# A nanobody interface on hydroxyisourate hydrolase

A loop leucine, gripped by aliphatic and aromatic binder side chains, marks the modeled nanobody site on hydroxyisourate hydrolase from Alicyclobacillus. All structures and binding effects described here are computed, and none has been tested experimentally.

Target sequence: MGDRDMMSGCITTHILDLAQGLPAGGIEVELWRLVPQREPYRVCKCRTGPDGRPPQPLSEGHAIETGEYEIVLHTKAYYAATGGLFSAETIFPVARVRFHINDPSQHYHIPVLITPSSFTAYRGS

Starting nanobody: QVQLVEYGGGSVQAGGYLRLSCVASGSVSSIVFTGWYRQAPGKERELVASINFLGITNYADSVKGRFTISRDNAKNTVYLQMNSLKPEDTAVYYCAAITIRDLDGRYWGQGTQVTVSS

Structure prediction before any mutation:
């Protein structure tokens, strides 16, 4: 009876490389959970596929709680491996995107647009 | 939706210059990346210059120092200034955009011919 509610919540991402105008395939992505007055813990670690998406949601269902999460993207390693041309310009070892979940039953899609010198995150549809 | 129209193509002698314009209409505020591409006969389409919504630009090695991309947000127009043109720059030039609503695709203009004679 609660299966629809359990299946509705998820955290997803999509990484676009705006220096090349291409999906960021093969970038390492982590999701962290941050609980006040406790050690942060890693919920998952994966690599994006050729379309710039993780093969599975970063978290889903009952695993999602109200509170703070952080997406960590290994942007410097990505640019070092993919183009070589941009590795000297990459100043962020990682990109960190902190966000708050108010309603764990919702879909939180957090795309991130990256360049060697910048990143931009937003809540997508 | 976004529509793109290119202007400014034509014929010029080697060493000359041209400025292309890419005028965007429709949901233009959703554009996060605009690129100028070119396709010579028998060759694949290649990116020559790009500008993203933060104003960060990128150039193909073959055009660095000769081409400059810029943007006028009041006119929803992206320009490609092409200086020191060479016969090898002869191609159809296309403008393309990526929108925040669809990161998987690109919107393309119809193209404008650039011909550089020796």
């Amino acid at each position: 009876m609660g299966d629809r509610d359990m299946m509705s919540g998820c955290i997803t991402t999509h990484i676009l490389d705006l220096a090349q105008g291409l999906p960021a395939g093969g970038i390492e992505v982590e999701l962290w959970r941050l609980v006040p007055q406790r050690e942060p813990y890693r919920v998952c670690k994966c690599r994006t596929g050729p379309d710039g998406r993780p093969p599975q949601p970063l978290s889903e269902g009952h695993a999602i709680e109200t509170g703070e999460y952080e997406i960590v993207l290994h942007t410097k390693a990505y640019y070092a491996a993919t183009g070589g041309l941009f590795s000297a310009e990459t100043i962020f070892p990682v990109a960190r995107v902190r966000f708050h979940i108010n309603d764990p039953s919702q879909h939180y899609h957090i795309p991130v647009l990256i360049t060697p010198s910048s990143f931009t995150a937003y809540r997508g549809s | 939706q976004v529509q793109l129209v290119e202007y400014g193509g034509g014929s010029v002698q080697a060493g000359g210059y041209l400025r292309l314009s890419c005028v965007a209409s429709g949901s233009v505020s959703s554009i996060v990346f605009t690129g100028w591409y070119r396709q010579a006969p028998g060759k694949e389409r290649e990116l020559v210059a790009s500008i993203n919504f933060l104003g960060i630009t990128n150039y193909a090695d073959s055009v660095k120092g000769r081409f400059t991309i810029s943007r006028d947000n009041a006119k929803n127009t992206v320009y490609l200034q092409m200086n020191s043109l060479k016969p090898e720059d002869t191609a159809v030039y296309y403008c393309a955009a990526i929108t925040i609503r669809d990161l998987d695709g690109r919107y393309w203009g119809q193209g404008t011919q650039v011909t550089v004679s020796s």

Numbering runs sequentially along each chain and follows no antibody scheme. Each trial makes one or two swaps in the parent, the best design up to that point.

## CDR2 against the target's loops

In trial 1, Asn52Leu makes the binder no better or worse at holding the target, according to the prediction. The binder's Asn52 only grazes target Leu18 and Thr115, whereas leucine packs against Leu18. The added nonpolar contact brings no clear benefit, and the parent stands.

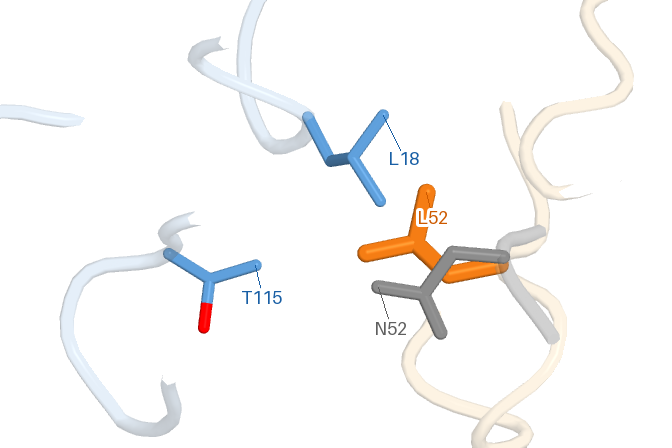
Asn52Leu near target Leu18 and Thr115, with the old side chain gray, the new one orange and target residues blue. Throughout, dashed lines are the polar contacts of just the one model drawn; the text follows the consensus of the predictions, so the two can differ.

In trial 2, the Asn58Phe variant gains predicted affinity and becomes the parent. Both side chains rest on target Phe86, but a phenyl ring probably suits this aromatic neighbor better than a polar amide does. The binder's Asn52 also settles against Leu18.

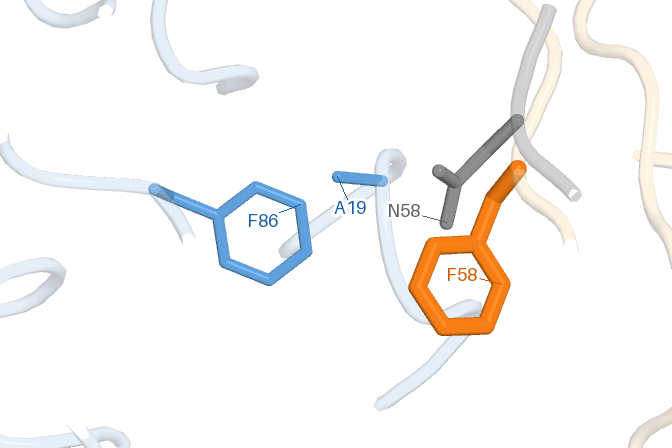
Asn58Phe with target Ala19 and Phe86.

## The CDR3 contacts

In trial 3, Arg106Asn greatly weakens the modeled interaction and is discarded. The binder's Arg106 donates a hydrogen bond to the backbone of target Gly21; with asparagine, the nanobody cannot be placed reliably. The shorter, neutral side chain may be unable to reach that backbone.

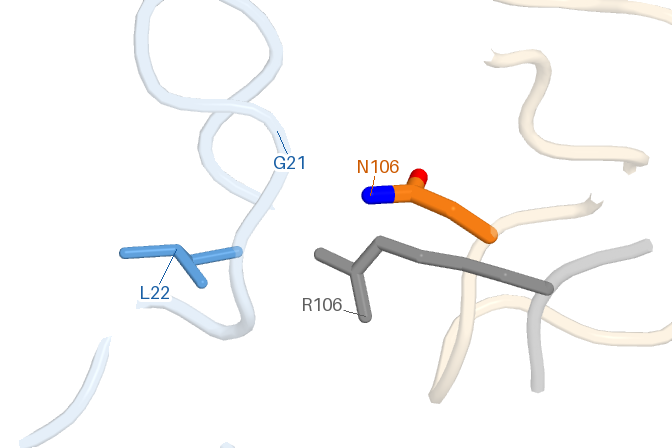
Arg106Asn with target Gly21 and Leu22.

Trial 4 tests Leu103Ile, and the computed verdict is strongly destabilizing for binding. The parent's Leu103 lies against target His14, Leu16 and Leu113, while the variant has no dependable binding geometry. Isoleucine is similarly hydrophobic but branches nearer the backbone, which suggests that shape matters on these strands. Leucine stays.

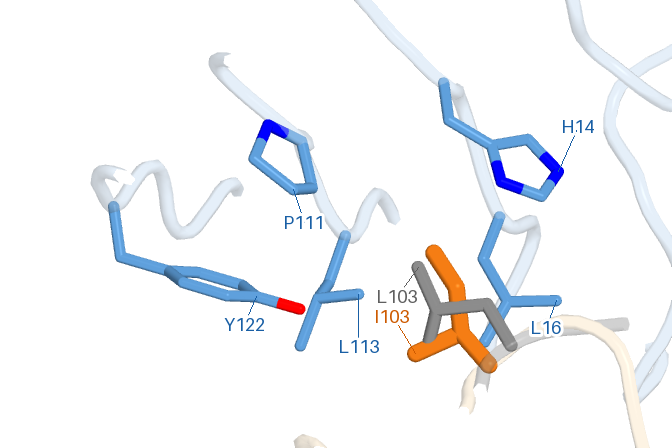
Leu103Ile with target His14, Leu16, Pro111, Leu113 and Tyr122.

In trial 5, Ile100Val with Leu103Asn is predicted to be unfavorable for binding. Val100 keeps the isoleucine's packing and backbone hydrogen bond with target Tyr122 and adds contact with Leu113. Asn103 gives up the leucine's packing and merely brushes target Arg53, and the binder's Ile56 loses contact with Thr115. Poorer coverage of the nonpolar strands is a plausible cause, although the swaps are not tested separately. Neither is kept.

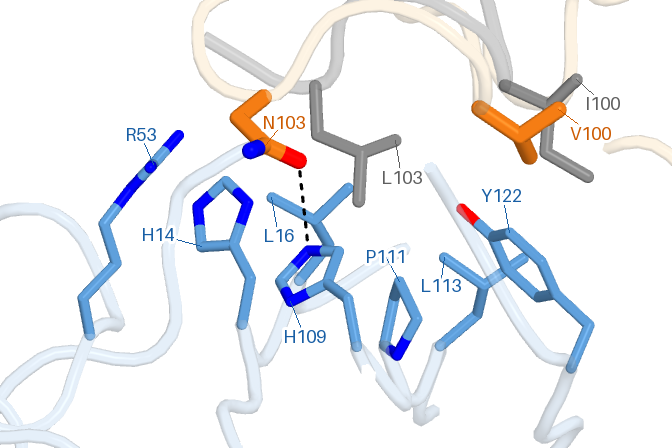
Ile100Val and Leu103Asn with target His14, Leu16, Arg53, His109, Pro111, Leu113 and Tyr122.

In trial 6, the prediction is that Asp104Phe makes the binder far worse at holding the target. The binder's Asp104 forms a salt bridge with target Arg53, and the variant yields no trustworthy complex. A bulky, uncharged ring cannot replace that charge pairing, which probably explains the loss. Aspartate is retained.

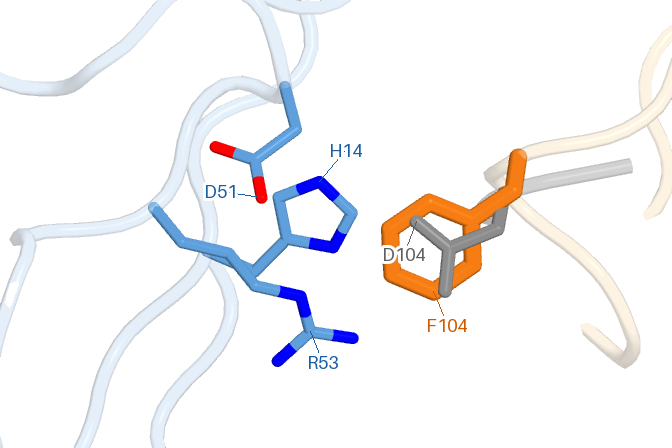
Asp104Phe with target His14, Asp51 and Arg53.

## Around target Leu18 and Gly21

In trial 7, the variant carrying Val32Ile and Arg106Lys gains substantially in predicted affinity, and both swaps pass into the parent. In CDR1, Val32 touches target Leu18, and the larger isoleucine spans Leu18 and Leu113. Lys106 preserves arginine's positive charge and its hydrogen bond to Gly21, while the binder's Leu103 loses contact with Leu16. Fuller packing between the target leucines may help, but neither swap can be credited alone.

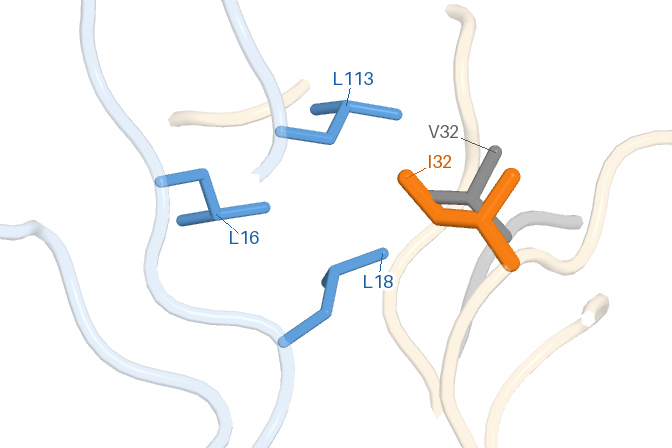
Val32Ile with target Leu16, Leu18 and Leu113.

In trial 8, Asn52Thr strengthens the modeled interaction and is carried forward. In this parent, Asn52 packs against target Leu18 and hydrogen-bonds to its backbone; threonine keeps only the packing. The contacts therefore do not explain the gain. A compact, branched side chain may simply fit better than asparagine or the leucine tried in an earlier parent.

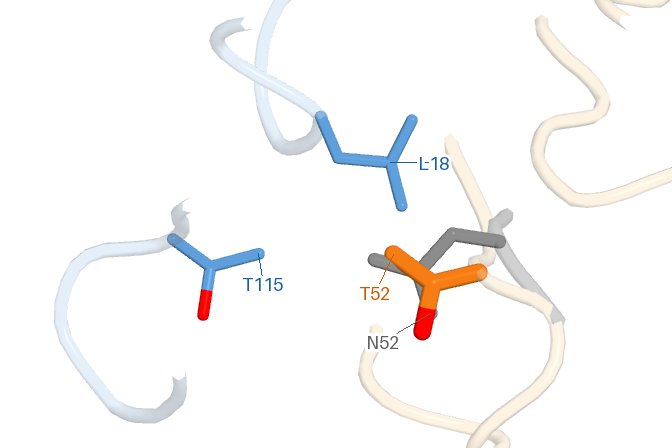
Asn52Thr with target Leu18 and Thr115.

Trial 9 combines Phe53Val and Tyr59Phe, with a computed verdict of destabilizing for binding. The binder's Phe53 covers target Leu18, Leu113 and Thr120, whereas valine makes no persistent contact. Tyr59 just reaches target Leu85, and phenylalanine loses that marginal touch. Removing the ring at position 53 seems the likelier cause, though the pairing leaves this open. Both swaps are dropped.

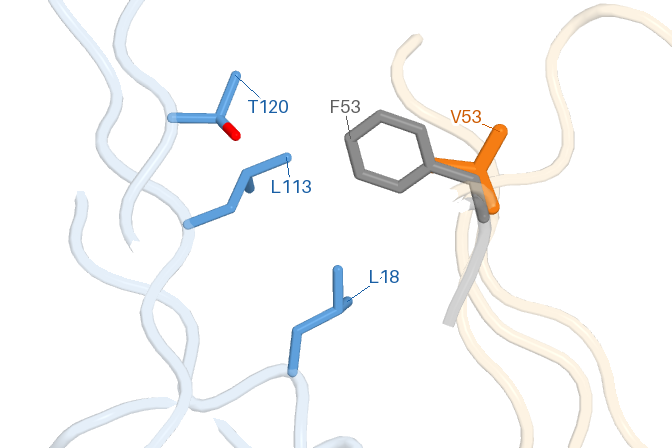
Phe53Val with target Leu18, Leu113 and Thr120.

## CDR1 across the Leu18–Gly21 loop

In trial 10, Phe33Gly is predicted to be highly unfavorable for binding and is rejected. The binder's Phe33 lies across target Leu18, Gln20 and Gly21. Glycine, lacking a side chain, makes no lasting contact and presumably leaves this loop uncovered.

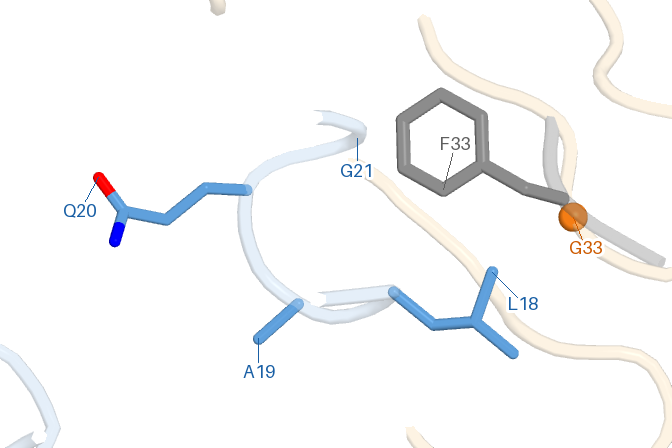
Phe33Gly with target Leu18, Ala19, Gln20 and Gly21.

In trial 11, Phe33Pro leaves the binder much worse at holding the target, according to the prediction. The aromatic contact with the loop is removed, and no convincing bound arrangement emerges. Proline offers little surface and may also distort the binder's backbone. The parent is unchanged.

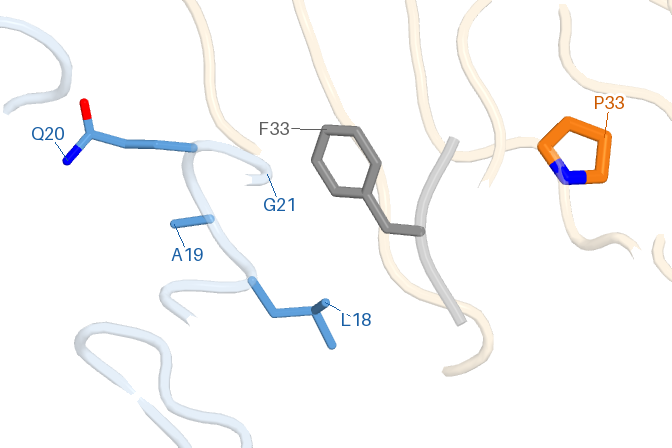
Phe33Pro, laid onto the parent's pose, with target Leu18, Ala19, Gln20 and Gly21.

In trial 12, the variant with Phe33Arg and Tyr59Phe loses predicted affinity and is set aside. Arg33 packs against target Leu18 and Gly21 and hydrogen-bonds to the backbone of Leu18, Ala19 and Gln20. Position 59 again loses its light touch on Leu85, while the binder's Leu103 regains Leu16. The new hydrogen bonds may not repay the cost of burying a charge and losing the ring, but Tyr59Phe could also contribute.

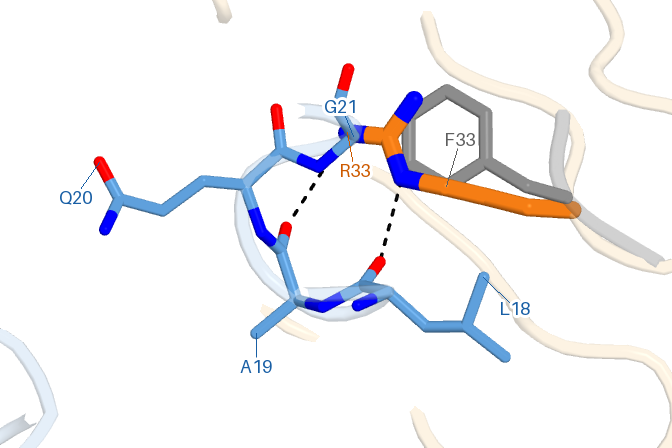
Phe33Arg with target Leu18, Ala19, Gln20 and Gly21.

In trial 13, Phe33Leu sharply weakens the modeled interaction and is not kept. Leucine contacts target Leu18 but misses Gln20 and Gly21. The binder's Ser50 loses its hydrogen bond to the Ala19 backbone, although Ile100 gains a backbone hydrogen bond with Tyr122. Taken together, the swaps at position 33 suggest that a side chain must span the loop, and that hydrophobicity alone is insufficient.

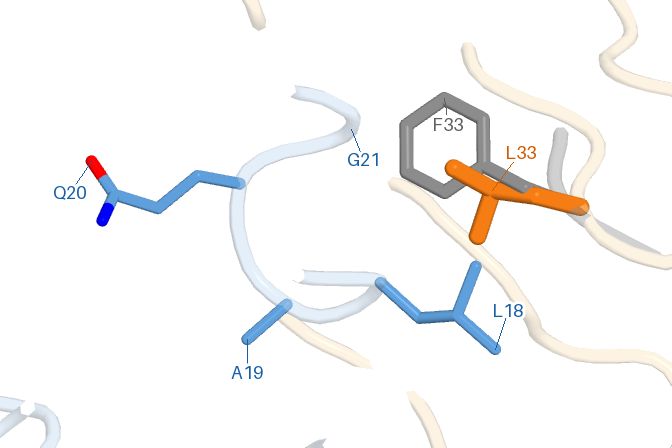
Phe33Leu with target Leu18, Ala19, Gln20 and Gly21.

## CDR2 and CDR3 on either side of the loop

Trial 14 introduces Thr52Trp, and the computed verdict is strongly destabilizing for binding. The binder's Thr52 sits against target Leu18, but with tryptophan the position of the nanobody becomes uncertain. Since asparagine, leucine and threonine are all accommodated, the indole is probably too large. Threonine remains.

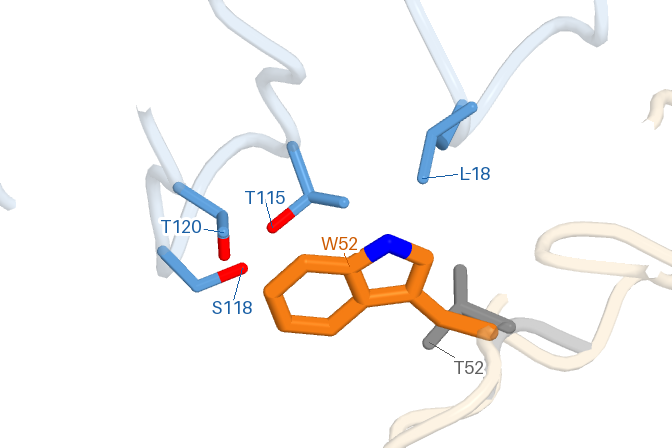
Thr52Trp with target Leu18, Thr115, Ser118 and Thr120.

In trial 15, Lys106Tyr is predicted to be very unfavorable for binding and is discarded. The binder's Lys106 hydrogen-bonds to the backbone of target Gly21, while the tyrosine variant finds no well-defined placement. Tyrosine and asparagine can both donate hydrogen bonds, so the length, flexibility and positive charge shared by lysine and arginine are probably what count.

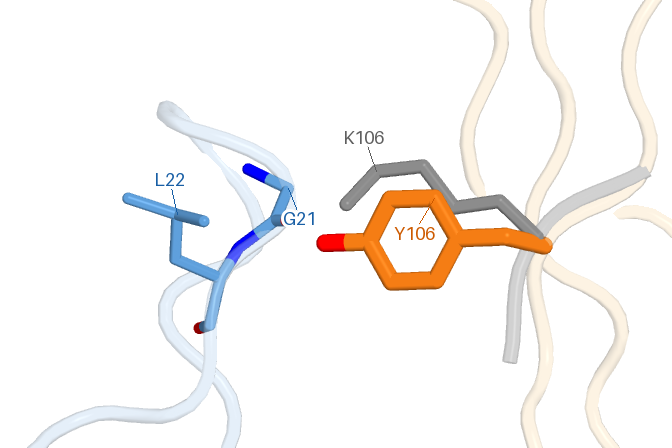
Lys106Tyr, laid onto the parent's pose, with target Gly21 and Leu22.

## The assembled interface

The best design is the parent from trial 8, carrying Val32Ile, Asn52Thr, Asn58Phe and Arg106Lys. It is predicted to bind far better than the starting nanobody, and its interface is modeled with confidence.

Final nanobody: QVQLVEYGGGSVQAGGYLRLSCVASGSVSSIIFTGWYRQAPGKERELVASITFLGITFYADSVKGRFTISRDNAKNTVYLQMNSLKPEDTAVYYCAAITIRDLDGKYWGQGTQVTVSS

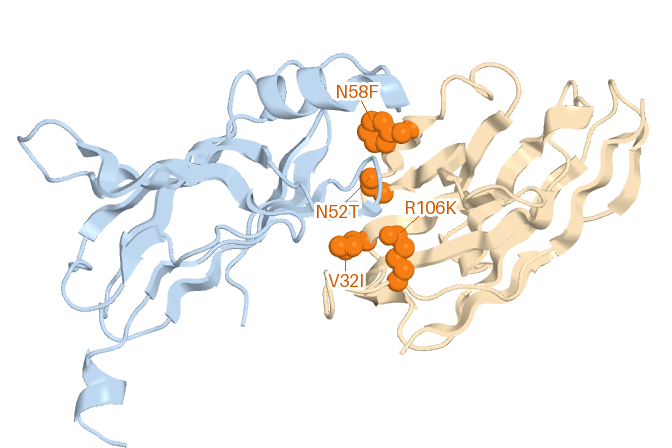
The final complex, with the target pale blue, the binder pale orange and side chains that differ from the start as orange spheres.

The predictions favor a closely fitted, largely nonpolar surface around target Leu18 and Leu113, supplied by the binder's Ile32, Phe53 and Leu103, with a compact threonine at position 52. They favor phenylalanine at position 33 to span the Leu18–Gly21 loop, and at position 58, where the final model places the ring against target Ala19, Phe86, Thr115 and Pro116. The binder's Ile98 covers Leu16 and Gly21, and Ile100 rests on Tyr122, although neither is varied alone.

The favored polar anchors are aspartate at binder position 104, paired with target Arg53, and lysine or arginine at position 106, reaching the Gly21 backbone. The predictions argue against replacing these charges with neutral side chains, shrinking the ring at position 33, crowding position 52 or moving the branch point at position 103. With less certainty, because the evidence comes from paired swaps, they also discourage arginine at position 33, a small residue at 53 and a polar one at 103.